User: The target is the mRNA interferase MazF, an RNA-cleaving toxin, from the Bacteroidota/Chlorobiota group.

Target sequence: MTKGKIILVPFPFDDFSGAKVRPAVCLTNEIGFYNHVVIAFISSQLPPSLEPTDVLIEKKSKDFKPTGLSVDSVIKLHKIVTIPKNLIKRQLGFLSTMQQTEIDKKLKILFDL

Starting nanobody: EVKLVESGGGLVQPGGSLRLSCAASGFIDLILIVGWYRQTPGKQRDLVADINRGGSTEYGDSVKGRFTISRDNTKNTVYLQMNSLKPEDTAVYYCAAFVFDDDNTMYWGQGTQVTVSS

What is the site like?

Advisor: The target's strands contribute Leu8, Val21, Ile42 and Arg90 through Leu92, while its loops supply Ser44, Gln45 and Gly68 through Val71. Numbering runs sequentially along each chain, without an antibody scheme. All structures and binding effects here, however reasonable they look, are computed rather than measured.

User: What do the binder mutations S56Q and N104F do together?

Advisor: The design is far inferior by the score to the start, our baseline. Originally, Ser56 in CDR2 hydrogen-bonds through its backbone to target Arg90, and Asn104 in CDR3 grazes target Lys20 through Arg22. The mutant cannot be placed reliably, and neither mutation can be singled out.

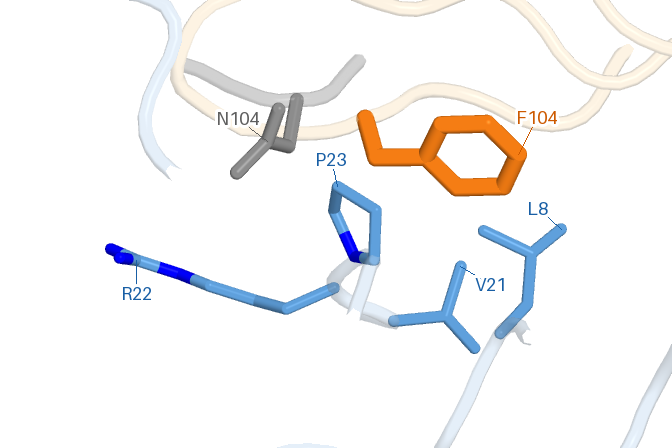
N104F is shown with the old side chain gray, the new one orange, and target Leu8, Val21, Arg22 and Pro23 blue. These views use one predicted model apiece and draw its polar contacts as dashes; the text counts only contacts that most of the models share.

User: What about S56T alone?

Advisor: The calculation disfavors it. The backbone hydrogen bond to target Arg90 disappears, leaving no stable contact. Threonine keeps the hydroxyl, but its branching may shift the backbone.

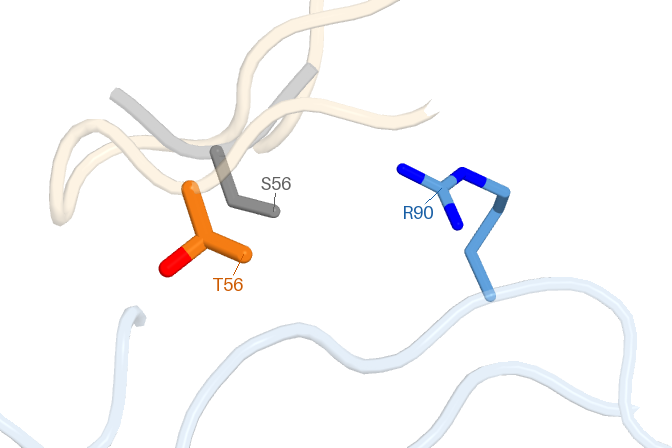
S56T is shown beside target Arg90.

User: And L30G?

Advisor: It is predicted to be harmless, but offers no gain and is not kept. This CDR1 position goes from a backbone hydrogen bond with target Ser70 to a glancing contact, so the leucine seems dispensable here.

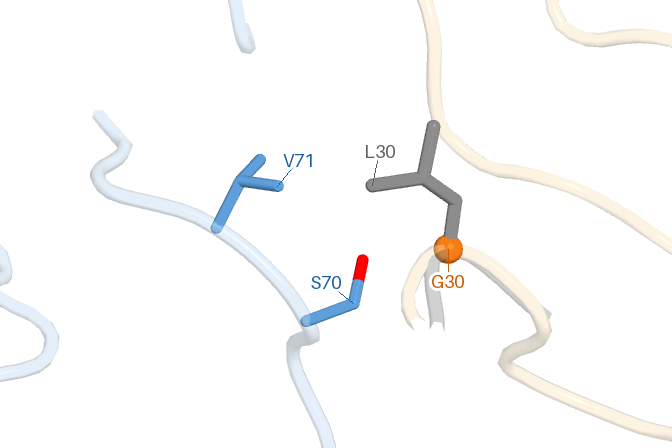
L30G appears with target Ser70 and Val71.

User: How do R53W and D102Y fare?

Advisor: They are inferior by the score. Arg53 in CDR2 rests against target Ser70, and tryptophan also reaches Leu69. In CDR3, Tyr102 lies against target Gln45, which aspartate only brushed. However, binder Asn52 loses its hydrogen bond to target Gln91, and binder Phe100 leaves target Leu69, suggesting that the added bulk displaces existing contacts.

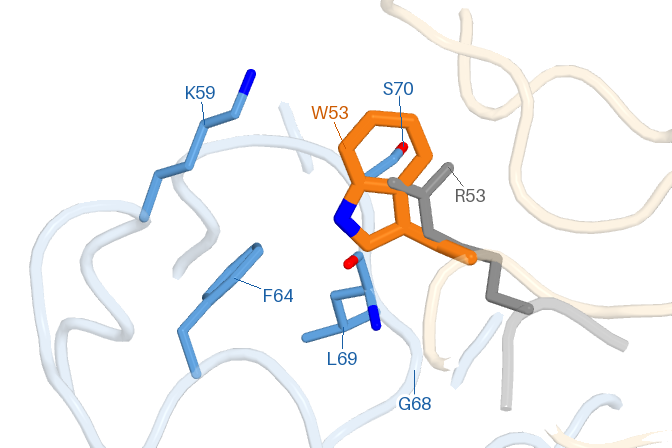
R53W is drawn among target Lys59, Phe64, Gly68, Leu69 and Ser70.

User: What happens with I33F?

Advisor: It is predicted to be very harmful. Ile33 in CDR1 nestles against target Leu8, Arg90 and Leu92, whereas phenylalanine yields no dependable arrangement of the complex. The ring may be too large for that space.

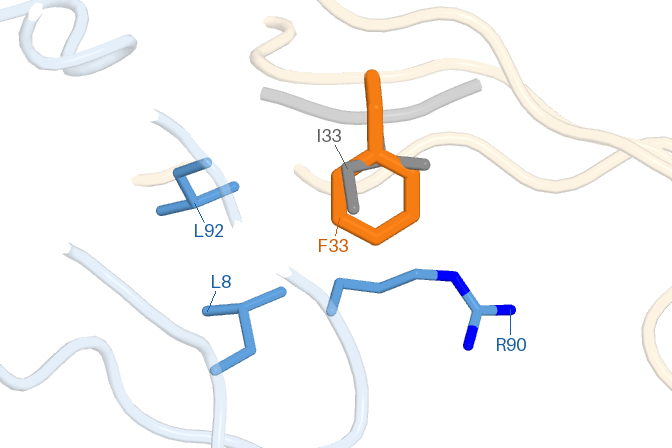
I33F is shown with target Leu8, Arg90 and Leu92.

User: And F98L?

Advisor: This design is superior by the score and becomes the baseline. Leucine keeps this CDR3 position's contacts with target Leu8 and Val21. Meanwhile, binder Phe100 reaches target Val71, and binder Asn104 gains a hydrogen bond to the backbone of target Val21. A smaller hydrophobic side chain may let the loop settle closer.

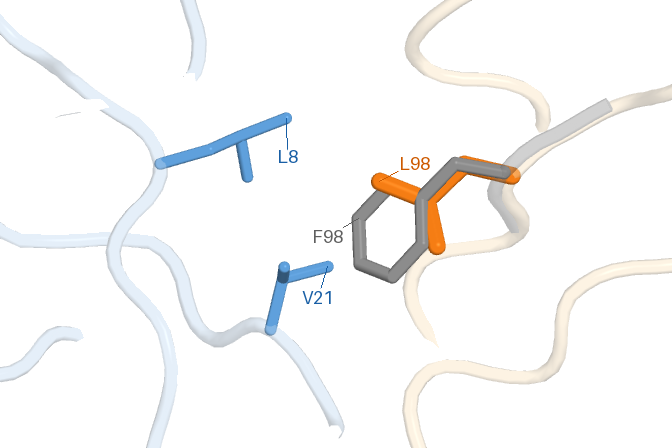
F98L appears beside target Leu8 and Val21.

User: What does N52W do?

Advisor: The calculation strongly disfavors it. Asn52 in CDR2 hydrogen-bonds to the target backbone at Gln91 and Leu92, while the mutant has no trustworthy placement. Tryptophan probably cannot fit there or reproduce the small amide's bonds.

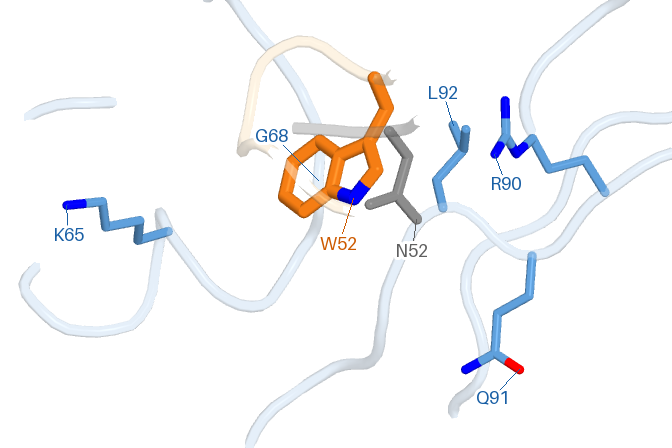
N52W is drawn with target Lys65, Gly68, Arg90, Gln91 and Leu92.

User: How about D29P with I51Q?

Advisor: The pair is far inferior by the score. Asp29 in CDR1 only skims target Ser70, as Ile51 in CDR2 does target Arg90, and the mutant's position on the target is uncertain. Proline might distort its loop, or glutamine disturb the nanobody's core, but the contacts do not settle it.

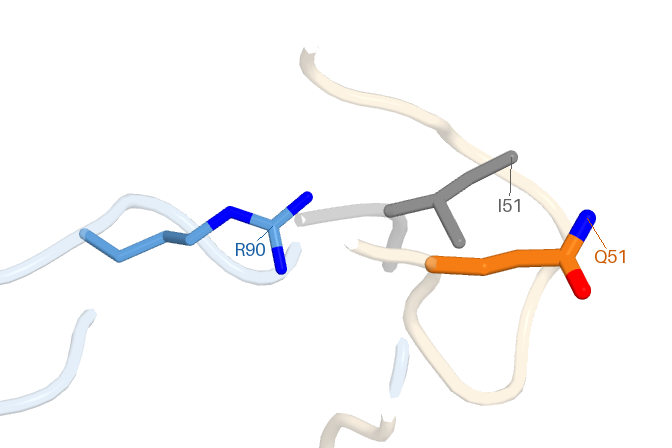
I51Q is shown near target Arg90.

User: And G55D?

Advisor: It is predicted to be helpful and joins F98L in the baseline. Neither glycine nor aspartate at this CDR2 position holds a persistent target contact, so the contacts leave the gain unexplained.

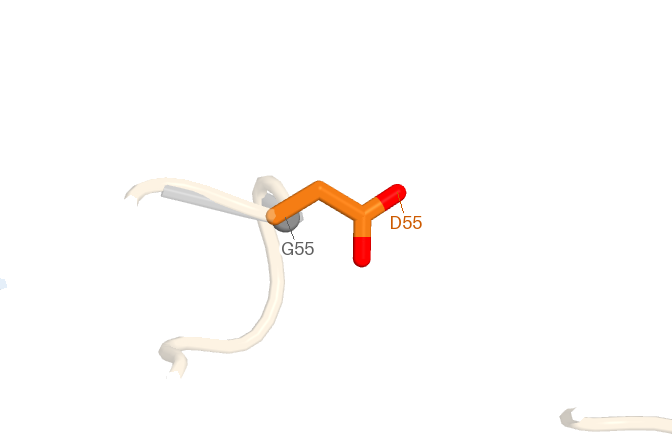
G55D is shown with no target residue close enough to draw.

User: What comes of R53Q?

Advisor: It is strongly disfavored by the calculation. In this baseline, Arg53 lies against target Gly68 and Ser70 and hydrogen-bonds to the Leu69 backbone. Glutamine still touches that loop but loses the bond, and binder Asn52 loses its bond to target Gln91. New salt bridges elsewhere, to target Lys20 and Lys65, apparently cannot replace what arginine's long hydrogen-bond donor provides.

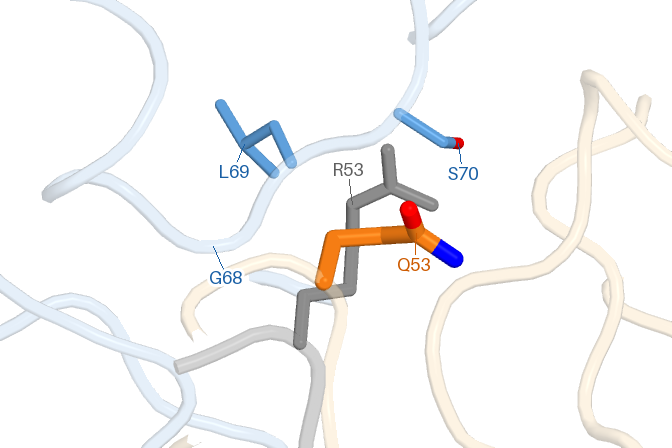
R53Q appears with target Gly68, Leu69 and Ser70.

User: And R53Y combined with S56D?

Advisor: That combination is predicted to be very harmful. Tyrosine meets target Phe64, Leu69 and Ser70 but lacks arginine's hydrogen bond. Asp56 keeps the backbone bond to target Arg90 and adds a salt bridge, yet binder Asn52 again loses target Gln91. The resemblance to R53Q points toward position 53, without isolating it.

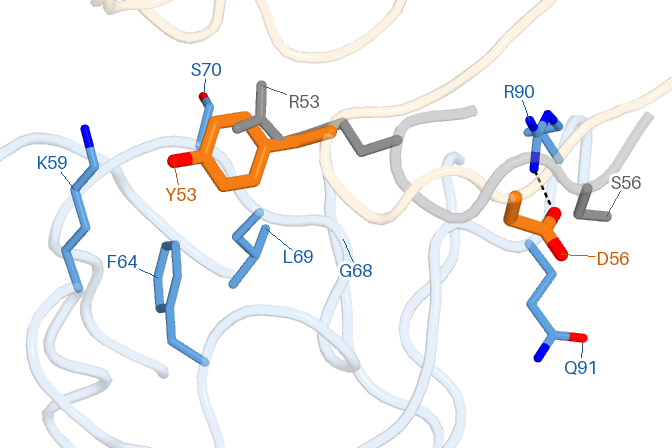
R53Y and S56D are drawn with target residues including Phe64, Leu69, Ser70 and Arg90.

User: What does N104F do by itself?

Advisor: It is far inferior by the score. Phenylalanine trades the hydrogen bond to target Val21 for contact with Arg22 and Pro23. Binder Phe100 comes away from target Ile42 and Ser43, and binder Asp101 loses its backbone bond to target Ser44, as though the ring pries CDR3 loose.

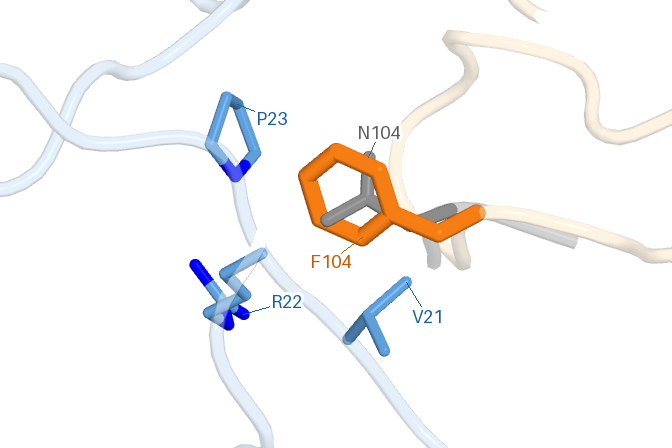
N104F is shown beside target Val21, Arg22 and Pro23.

User: How does D29L fare?

Advisor: The calculation disfavors it. Either residue scarcely reaches target Ser70, but binder Ile33 loses target Leu8 and binder Phe100 loses target Val71. The effect may be indirect, through the shape of CDR1.

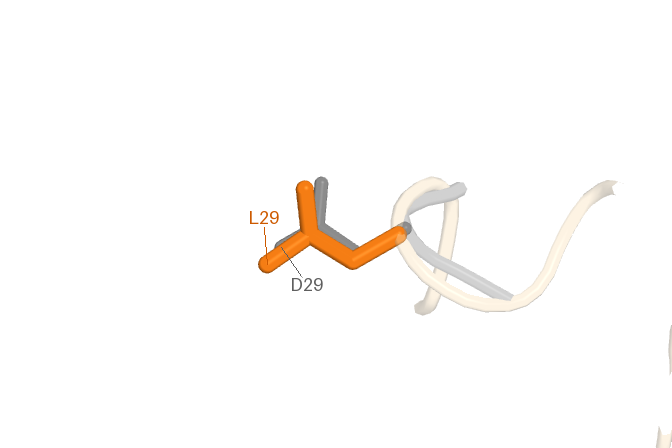
D29L appears with no target residue in drawing range.

User: And E58S?

Advisor: It is about level by the score, so the baseline stays. Serine at this CDR2 position still touches target Arg90 but gives up glutamate's salt bridge, and binder Ile33 loses target Leu8 and Leu92. That bridge appears optional.

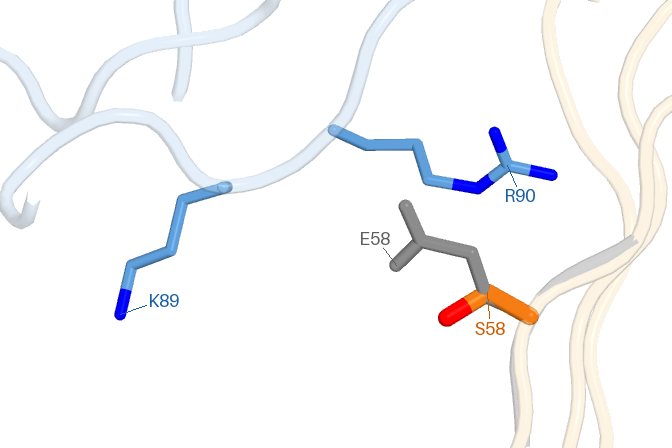
E58S is drawn with target Lys89 and Arg90.

User: What about E58D with D102R?

Advisor: The calculation favors the pair, and both enter the baseline. Asp58 stays against target Arg90 without the salt bridge, while Arg102 rests on target Gln45, as Asp102 does in the preceding baseline. These contacts offer no clear reason, and neither mutation can take sole credit.

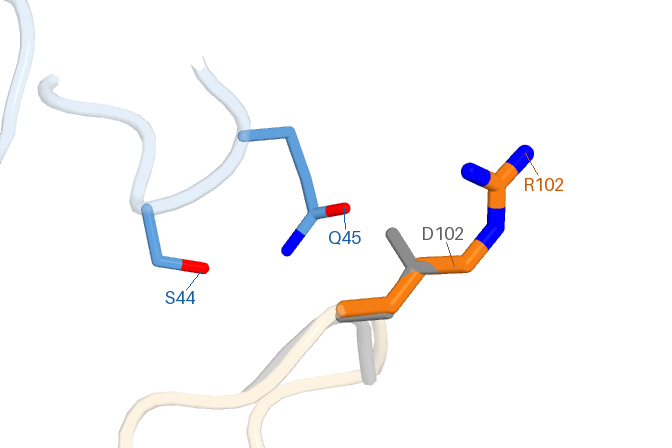
D102R is shown with target Ser44 and Gln45.

User: What is the effect of I31Q?

Advisor: It is predicted to be very harmful. Both side chains merely graze target Ser70, yet binder Leu30 and Asn52 lose hydrogen bonds to target Ser70 and Gln91, respectively, despite new contacts elsewhere with target Lys65 and Ser44. Isoleucine may brace CDR1 from within, a role poorly suited to polar glutamine.

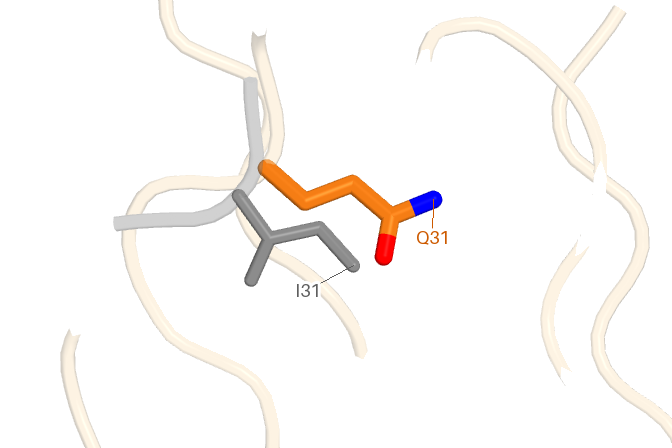
I31Q is shown without target residues, none being close enough.

User: And S56I with D58G?

Advisor: This design is inferior by the score. Ser56 bonds to target Arg90 through both backbone and side chain, whereas isoleucine makes no lasting contact. Gly58 also keeps little of aspartate's contact with that arginine. The loss at 56 echoes branched threonine, though either mutation could contribute.

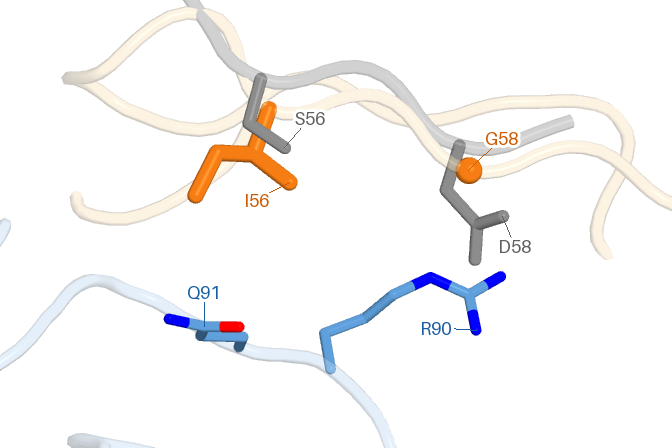
S56I and D58G appear beside target Arg90 and Gln91.

User: How do D29N and N52S compare?

Advisor: Together they are disfavored by the calculation. Position 29 remains at the fringe of target Ser70. Ser52 loses asparagine's bonds to target Gln91 and Leu92, and binder Arg53 loses its bond to target Leu69. Serine may be too short, although D29N could share the blame.

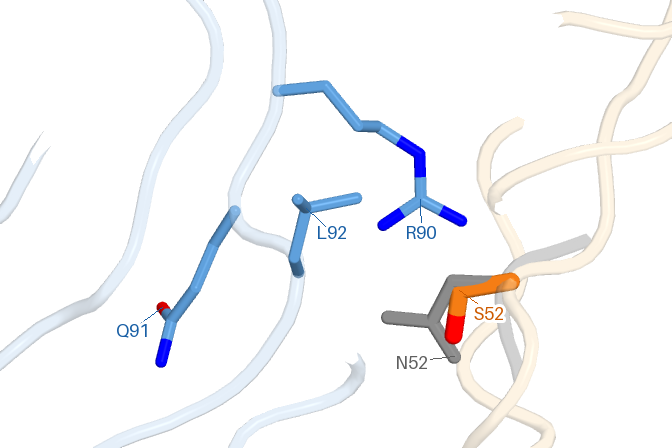
N52S is drawn with target Arg90, Gln91 and Leu92.

User: What about L30K with D50N?

Advisor: They are far inferior by the score. Lys30 preserves leucine's contacts with target Ser70 and Val71. In CDR2, Asn50 replaces aspartate's salt bridge to target Arg90 with a hydrogen bond, and binder Asn52 and Arg53 lose their bonds to target Gln91 and Leu69. Removing the negative charge seems the likelier cause, but it is not tested alone.

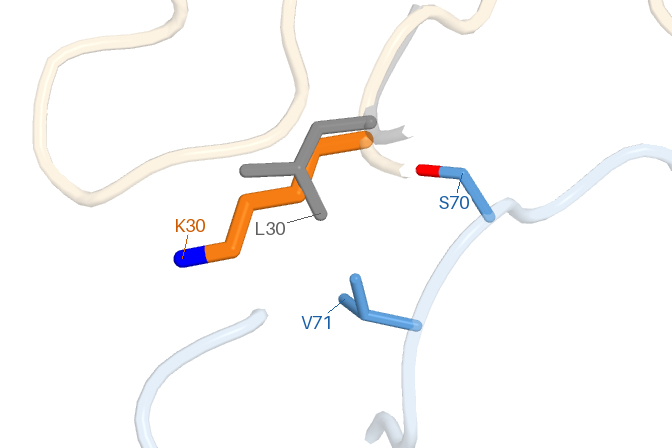
L30K is shown beside target Ser70 and Val71.

User: Which design is best overall?

Advisor: The one carrying G55D, E58D, F98L and D102R. It is far superior to the start by the score, and its interface is predicted with confidence.

Final sequence: EVKLVESGGGLVQPGGSLRLSCAASGFIDLILIVGWYRQTPGKQRDLVADINRGDSTDYGDSVKGRFTISRDNTKNTVYLQMNSLKPEDTAVYYCAALVFDRDNTMYWGQGTQVTVSS

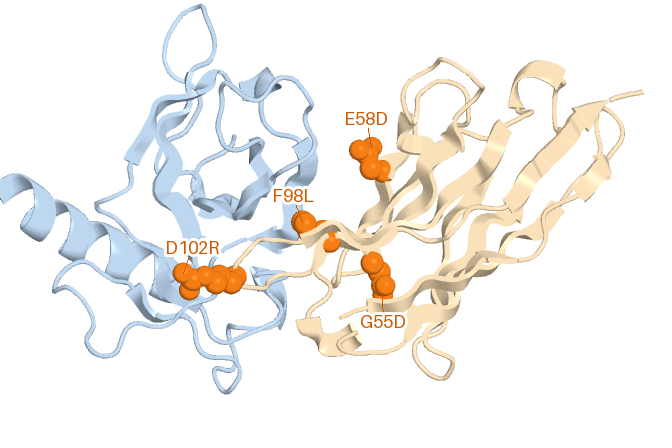
The final complex shows the target in pale blue and the binder in pale orange, with side chains that differ from the start as orange spheres.

User: What does this target want from a binder?

Advisor: The predictions favor precise polar contacts from CDR2: negative Asp50 and small Ser56 at target Arg90, the Asn52 amide at the backbone of target Gln91 and Leu92, and long Arg53 at the backbone of target Leu69.

In CDR3, they favor leucine over phenylalanine at 98, against target Leu8 and Val21, and compact Asn104 bonding to the target backbone. Aromatic Phe100 spans a broad patch including target Pro23, Ile42 and Leu69, though it is never varied. In CDR1, they favor keeping aliphatic Ile31 and Ile33. Binder Asp55 and the Asp58 and Arg102 pair are also favored, for unclear reasons.

The predictions argue against large rings at binder positions 33, 52, 53 and 104, side chains that branch near the backbone at 56, and trading hydrogen bonds to the target backbone for extra packing or salt bridges.